Student: How does a small protein grip a surface where tryptophans and aliphatic side chains lie among positively charged arginines? That is the problem at this site on a sulfatase-modifying factor enzyme-like domain-containing protein from unclassified Chloroflexota.

The target sequence is: MSVAEPDTVIVPPGDALLGDPVRTEHVNVFAIARRPVTNAEYARYRPAHAPADDAPVRGLSWADAVGYCRWLTTSTGHIYRLPDEREWEKAARAGVLEEPGQLEWTNSWAEGRVLRGGDDPARRRYAGDDLAEVGFRVVRGMTGR

The starting minibinder, 63 residues long, is: MKTREVDKEEMFDIAFQNLEYLDSEKYKGKPVEELTVEEIEQAIELSIKDGTFKYPGVKLKAQ

A model of the two together, with the target as the first chain:
Amino acid sequence: MSVAEPDTVIVPPGDALLGDPVRTEHVNVFAIARRPVTNAEYARYRPAHAPADDAPVRGLSWADAVGYCRWLTTSTGHIYRLPDEREWEKAARAGVLEEPGQLEWTNSWAEGRVLRGGDDPARRRYAGDDLAEVGFRVVRGMTGR
Amino acid sequence: MKTREVDKEEMFDIAFQNLEYLDSEKYKGKPVEELTVEEIEQAIELSIKDGTFKYPGVKLKAQ
């Protein structure tokens, strides 16, 4: 039995107005999950994970999120990764993300591993030591760039 | 200007998240989009072992 894949939306390649203040940035094509990974989905990877409900998973380290992506990749045969912060912001500004309010890991690094999420799509955040409200969503990667 | 040091496990995770930095041609003779996941993981492991995987701002801790 194969693992069910998340529902992703394709965001077309092209220029986007990102940041604060906004700047034109090119973002190549990507397919991003409409929803954050849920507790139930994460529990398929880590059966001891609780709760196993349909709420967005939280309380995870960046390494935990990457471990899930690798497990999903192995389980499905399709590459999955975290979004970078520009991919996340472009999708959020385009209105295609569901449940963007929780903090989410990205693949970006600045003064630390970058988080996105909440009511300001341009706002860069960092986790510090408190991971209680940090989850993630995946990108289906197929980059040959 | 500061380069952060990471262990092998984190370097592997960084590589898997940033496959455009992987020299898949060197280790598997074909572009990454033609590799299986197992081949990608093997290419990453080899590149880290050989010291050839490079990612901006990151270097492997002495182990």
């Amino acid at each position: 039995m194969s693992v069910a894949e998340p529902d992703t939306v394709i965001v077309p390649p092209g220029d986007a107005l990102l940041g604060d203040p906004v700047r034109t940035e090119h973002v190549n094509v990507f397919a991003i999950a409409r929803r954050p990974v849920t507790n139930a989905e994460y529990a398929r990877y880590r059966p001891a994970h609780a709760p196993a409900d349909d709420a967005p998973v939280r309380g995870l380290s960046w390494a935990d999120a990457v471990g899930y992506c690798r497990w999903l990749t192995t389980s499905t045969g399709h590459i999955y990764r975290l979004p970078d912060e520009r991919e996340w912001e472009k999708a959020a500004r385009a209105g295609v993300l569901e449940e963007p309010g929780q903090l989410e890991w990205t693949n970006s690094w600045a003064e630390g591993r970058v988080l996105r999420g909440g009511d300001d799509p341009a706002r860069r955040r960092y986790a510090g030591d408190d991971l209680a409200e940090v989850g993630f969503r995946v990108v289906r990667g197929m980059t040959g760039r | 200007m500061k380069t952060r040091e990471v262990d092998k496990e984190e370097m592997f995770d960084i590589a898997f998240q940033n496959l455009e930095y992987l020299d898949s041609e060197k280790y598997k003779g074909k572009p990454v989009e033609e590799l299986t996941v197992e081949e990608i993981e093997q290419a990453i492991e080899l590149s880290i072992k050989d010291g050839t995987f490079k990612y901006p701002g990151v270097k492997l801790k002495a182990q």

Tutor: The structures and binding effects discussed here are all predictions, with no measurements behind them. The binder's first helix lies against target Trp62, Val66 and Arg70, and its first strand reaches target Trp109. Each candidate is made from, and compared with, the best design so far, called the reference.

Student: What does Arg4Met do in the binder's first strand?

Tutor: It is predicted to weaken binding. Arg4 rests against target Trp109, close to the like charge of target Arg113. Methionine touches both without that repulsion, but salt bridges disappear elsewhere, from binder Glu10 to target Arg113 and from binder Asp13 to target Arg70. The start remains the reference.

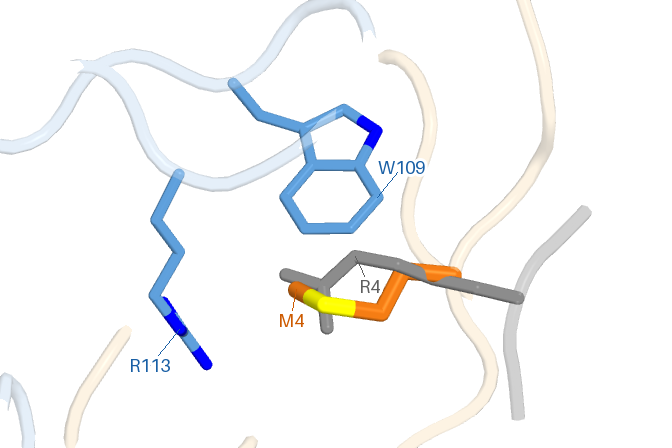
Binder Arg4Met is shown with the old side chain in gray, the new one in orange, and target Trp109 and Arg113 in blue. Dashes in these pictures mark polar contacts in a single prediction; the description keeps to bonds found in a majority of the models.

Student: And a branched side chain there, Arg4Ile?

Tutor: The predicted effect is negative. Isoleucine keeps the contact with target Trp109 and removes the charge beside target Arg113, so arginine may offer something a hydrocarbon cannot. Arg4 stays.

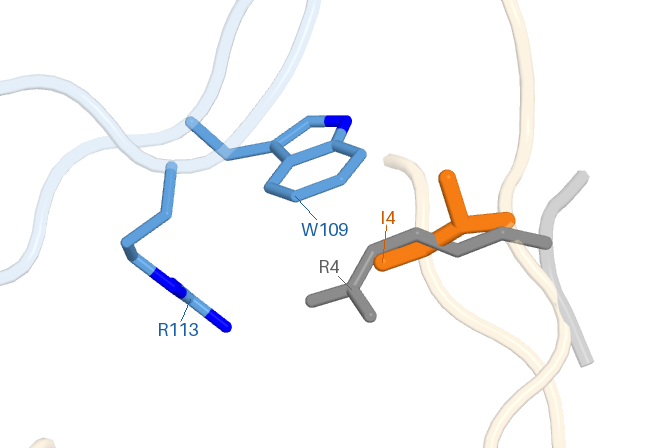
Binder Arg4Ile is shown with target Trp109 and Arg113.

Student: What about Val32Leu, in a binder loop?

Tutor: Predicted binding is essentially unchanged. Valine has no stable partner, while the longer leucine reaches target Met142. That hydrophobic contact apparently adds little, and the replacement is not kept.

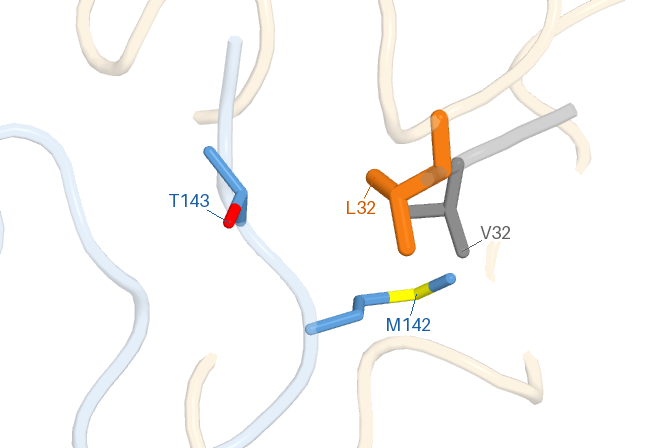
Binder Val32Leu is shown with target Met142 and Thr143.

Student: How does Gln17Ala/Glu45Lys fare, changing the binder's first and second helices?

Tutor: This candidate is predicted to bind much more weakly and is dropped. Gln17 nestles among target Trp62, Val66, Arg81 and Asn107, hydrogen bonding to the backbone of target Leu82 and, through its own backbone, to Asn107. Glu45 has no lasting contact. Truncating the glutamine is the likelier cause, but the replacements come together and the candidate cannot be placed reliably on the target.

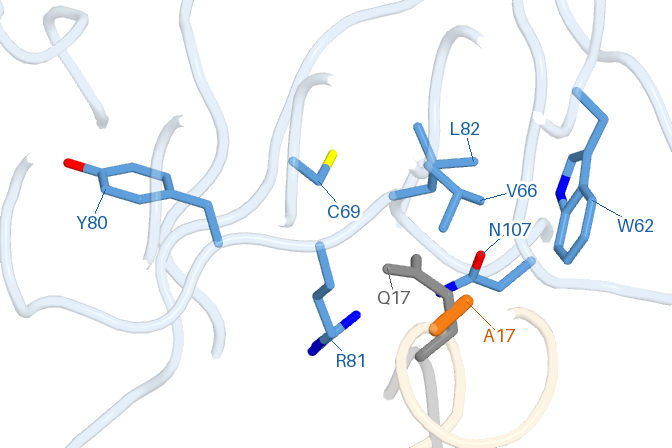
Binder Gln17Ala is shown with target residues including Trp62, Val66, Arg81, Leu82 and Asn107.

Student: And Gln17Glu/Glu41Asn, in the same helices?

Tutor: The pair is predicted to diminish binding greatly, so the reference stands. Glutamate has glutamine's shape but lacks its amide hydrogen bond donor, which could matter beside the backbone of target Leu82. Binder Glu41 only grazes target Arg70 and Thr74. Suspicion again falls on position 17, though its effect is not isolated and the new bound arrangement is uncertain.

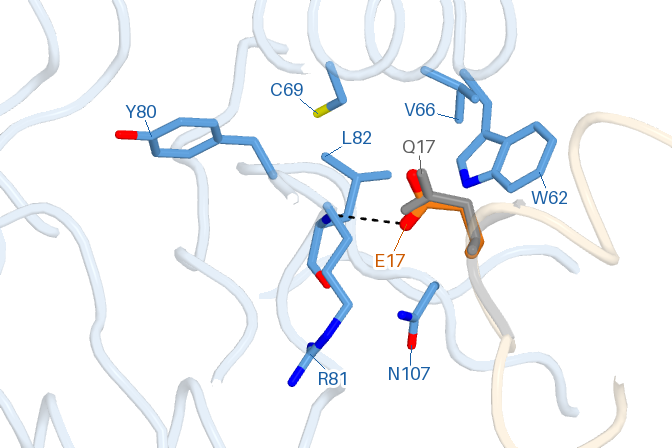
Binder Gln17Glu is shown with target residues including Trp62, Val66, Arg81, Leu82 and Asn107.

Student: What happens with Asp13Asn/Glu41Asp, also in those helices?

Tutor: The candidate is predicted to bind more tightly and becomes the reference. Asn13 keeps the aspartate's packing against target Trp62 and Val66, while the salt bridge to target Arg70 passes from binder position 13 to Asp41. Binder Gln17 gains packing against target Leu82, and binder Glu10 loses its bridge to target Arg113. This comparison alone cannot divide the credit between the replacements.

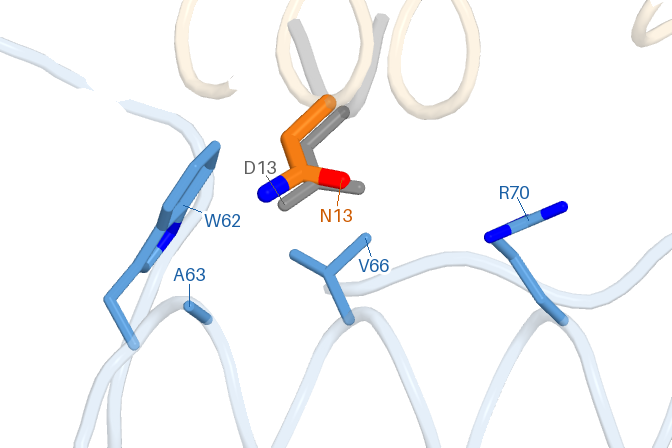
Binder Asp13Asn is shown with target Trp62, Ala63, Val66 and Arg70.

Student: What about Arg4Phe/Glu33Gln, in the binder's strand and a loop?

Tutor: The predicted effect is strongly negative, and neither is kept. Phe4 extends the contact with target Trp109 across Ala110, Glu111 and Gly112, while binder residue 33 moves from target Gly144 to Thr143. Other contacts form, including the bridge from binder Glu10 to target Arg113. However, binder Asn18 loses its hydrogen bond to target Asn107, and binder Gln17 its packing against target Leu82. Those losses may outweigh the gains.

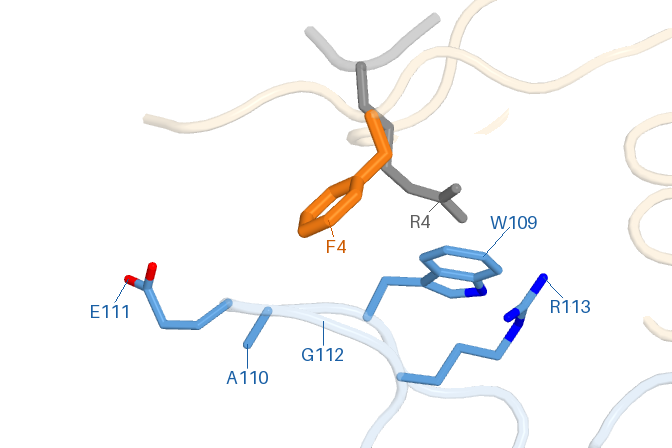
Binder Arg4Phe is shown with target Trp109, Ala110, Glu111, Gly112 and Arg113.

Student: How about Ile14Phe, in the binder's first helix?

Tutor: It is predicted to weaken binding sharply. Ile14 only brushes target Trp62 and Arg113, and with phenylalanine no dependable bound structure emerges. Perhaps the ring lacks room, but there are no contacts to confirm that. Isoleucine stays.

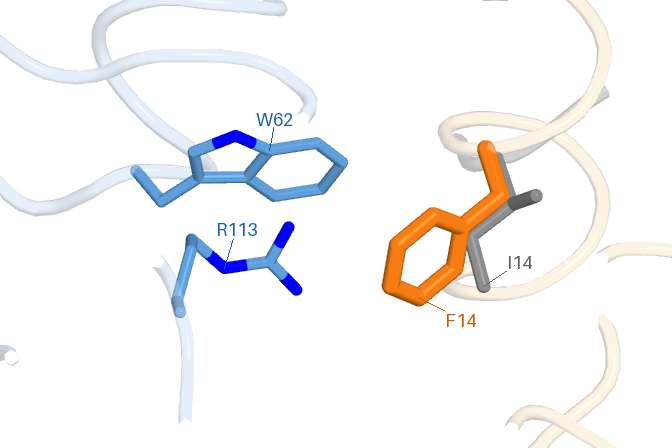
Binder Ile14Phe is shown with target Trp62 and Arg113.

Student: What does Tyr27Thr do in a binder loop?

Tutor: It is predicted to boost binding, and Thr27 joins the reference. Neither the large aromatic residue nor the small polar one makes a persistent contact with the target, so the contacts do not explain the gain.

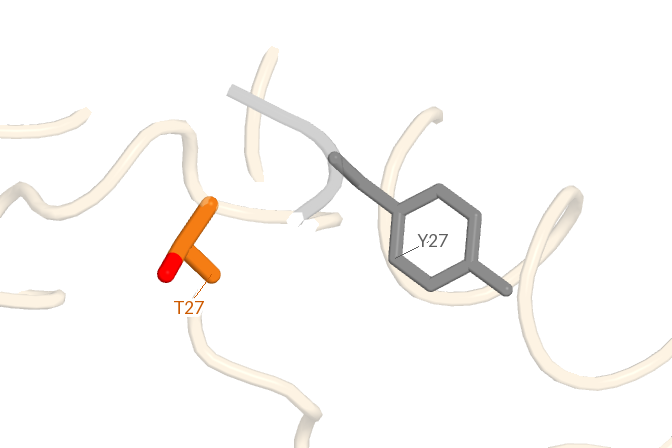
Binder Tyr27Thr is shown with the old binder laid onto the new pose and no target residue near enough to draw.

Student: And Asp41Leu, in the binder's second helix?

Tutor: This replacement is predicted to strengthen binding and is carried forward. Leucine gives up the salt bridge to target Arg70 and merely skims target Thr74. Yet Arg70 now forms a salt bridge with binder Glu9 and a hydrogen bond with binder Asn13, while binder Gln17 hydrogen bonds to the backbone of target Leu82. Removing the acid plausibly frees Arg70 to engage the first helix.

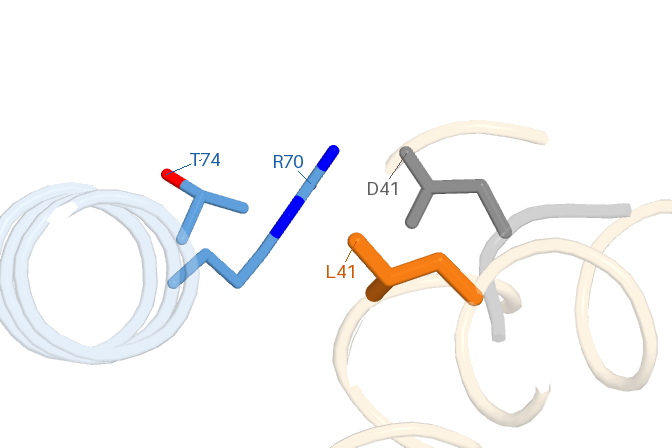
Binder Asp41Leu is shown with target Arg70 and Thr74.

Student: What if Asn13Asp restores the binder's original residue there?

Tutor: That candidate is predicted to bind more weakly. Aspartate still lies against target Trp62 and Val66, but the hydrogen bond to target Arg70 goes, as does binder Glu9's bridge to it. This single change supports keeping the neutral amide in the present background, even with a positive charge nearby.

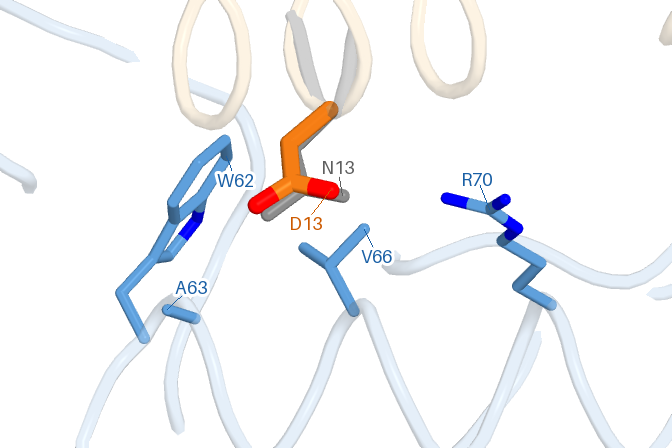
Binder Asn13Asp is shown with target Trp62, Ala63, Val66 and Arg70.

Student: How does Arg4Lys do, keeping the charge on the binder's strand?

Tutor: It is predicted to diminish binding, so Arg4 remains. Lysine scarcely reaches target Trp109, suggesting that arginine's longer side chain and flat guanidinium group suit the ring better. Contacts also shift elsewhere: for example, binder Ile14 gains target Trp62, while binder Leu19 loses target Ile79.

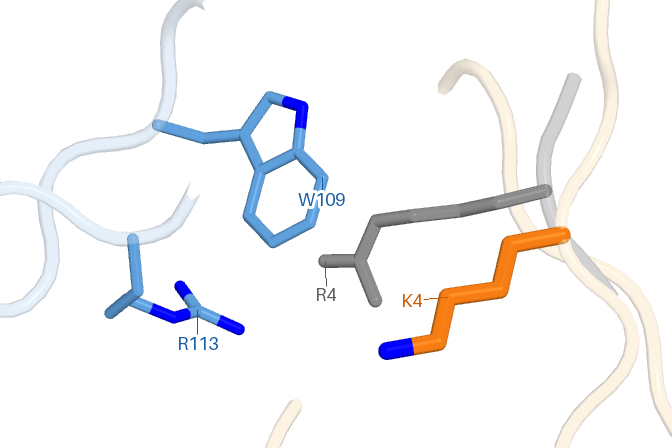
Binder Arg4Lys is shown with target Trp109 and Arg113.

Student: And Leu41Glu, returning to the binder's starting residue?

Tutor: The predicted effect is negative, and leucine stays. In place of a light touch on target Thr74, glutamate forms a salt bridge with target Arg70. Binder Glu9 and Asn13 lose their bonds to that arginine, and binder Phe16 loses contact with target Cys69. As with aspartate, an acid here seems to compete with the first helix.

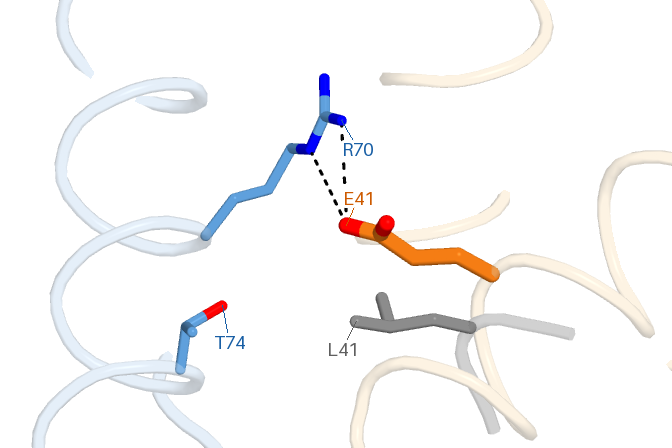
Binder Leu41Glu is shown with target Arg70 and Thr74.

Student: What about Leu35Phe, in a binder loop?

Tutor: It is predicted to weaken binding and is set aside. Leucine makes glancing contact with target Arg145, whereas phenylalanine finds no consistent partner. So small a contact change does little to explain the result.

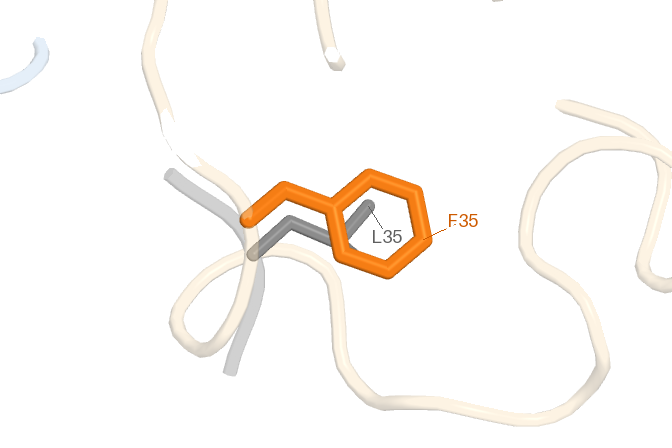
Binder Leu35Phe is shown with no target residue close enough to draw.

Student: And Glu33Ser, nearby in the binder?

Tutor: The predicted effect is about neutral, leaving the reference as it is. Serine still rests on target Thr143, although the backbone hydrogen bond to target Gly144 is lost. Neither that bond nor the negative charge appears essential.

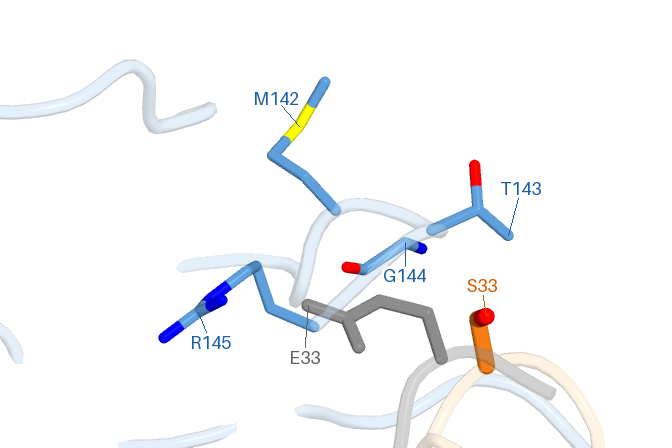
Binder Glu33Ser is shown with target Met142, Thr143, Gly144 and Arg145.

Student: What does Arg4Tyr do on the binder's strand?

Tutor: The candidate is predicted to bind far more weakly and is not kept. Tyrosine retains contact with target Trp109, removes the charge near target Arg113 and hydrogen bonds to the backbone of target Glu111. Binder Ile14 and Gln17 also gain contacts. These changes leave the loss unexplained, though it echoes the candidate carrying phenylalanine here.

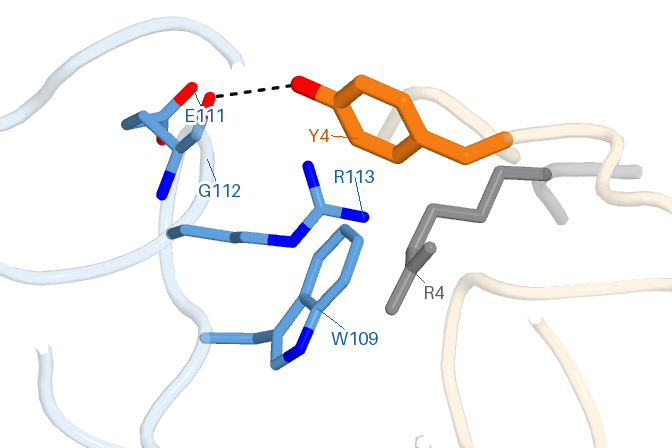
Binder Arg4Tyr is shown with target Trp109, Glu111, Gly112 and Arg113.

Student: How about Phe12Glu, in the binder's first helix?

Tutor: It is predicted to diminish binding severely, so Phe12 stays. The ring lies against target Arg70, whereas glutamate makes no steady contact and the binder shifts. Binder Glu10 and Glu20 gain salt bridges to target Arg113 and Arg81, respectively, but binder Glu9 and Asn13 release Arg70, and binder Gln17 leaves target Trp62. The ring may help hold Arg70 where its polar partners can reach it.

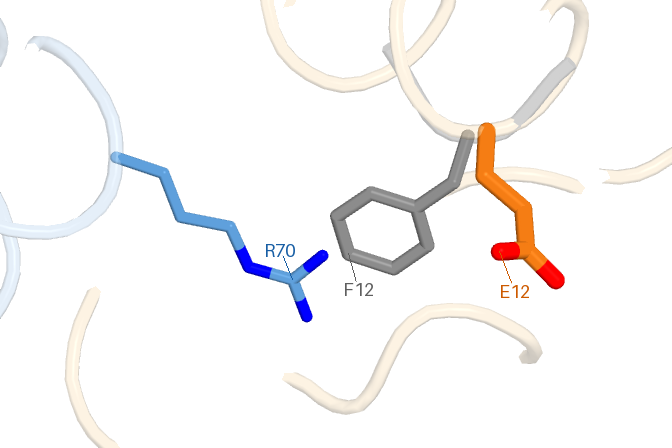
Binder Phe12Glu is shown with target Arg70.

Student: And Thr36Tyr, in the loop before the binder's second helix?

Tutor: Predicted binding stays about the same. Threonine has no regular partner, and tyrosine reaches target Arg145 without evident benefit. The reference keeps threonine.

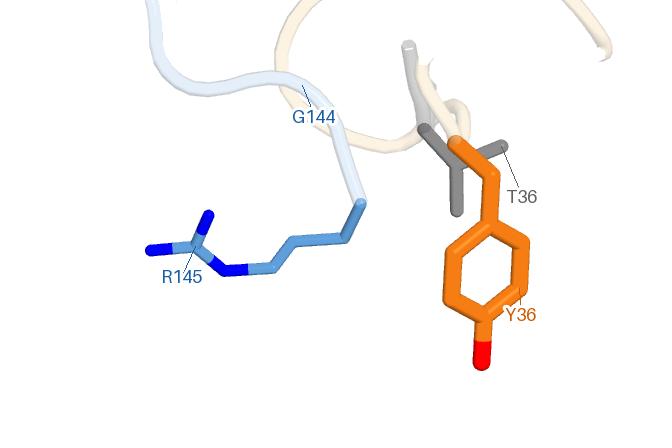
Binder Thr36Tyr is shown with target Gly144 and Arg145.

Student: Which design comes out best overall?

Tutor: The one carrying Asp13Asn/Tyr27Thr/Glu41Leu relative to the start. It is predicted to bind much more tightly than the starting binder, and its interface is modelled with confidence.

Its sequence is: MKTREVDKEEMFNIAFQNLEYLDSEKTKGKPVEELTVEEILQAIELSIKDGTFKYPGVKLKAQ

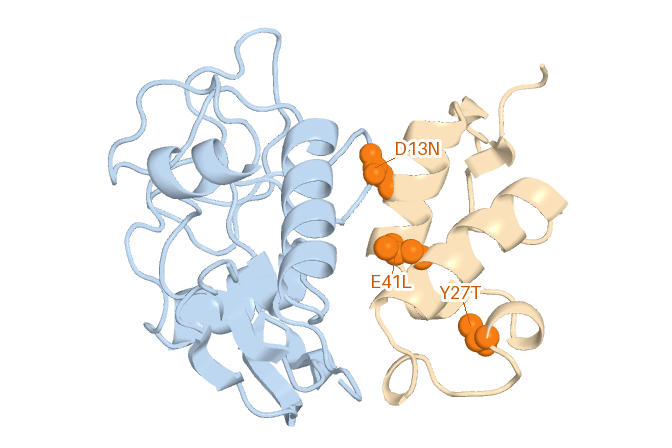
The whole final complex is shown with the target in pale blue, the binder in pale orange, and side chains that differ from the start as orange spheres.

Student: So what does this target want from a binder?

Tutor: The predictions favor a first helix that surrounds target Arg70 with an acid at binder position 9, an aromatic ring at 12 and a neutral amide at 13. Binder Phe16 adds packing against target Cys69, Arg70 and Thr73. Glutamine appears to suit position 17, fitting beside target Trp62 and Val66 while bonding to the backbone of target Leu82. On the strand, arginine is preferred at position 4, against target Trp109, despite the neighboring positive charge.

Around that center, binder Asn18 hydrogen bonds to target Asn107, binder Leu19 and Ile40 cover target Ile79, and binder Val37 meets target Thr73, Thr74 and Gly77, although no replacement tests these positions. The predictions also favor leucine over an acid at binder position 41 and, for unclear reasons, threonine at 27. They argue against aromatic replacements at 4, 14 and 35 and acids at 12, 13 and probably 17, while extra loop contacts at 32 and 36 bring little. At this site, a new salt bridge has to be weighed against the contacts it displaces.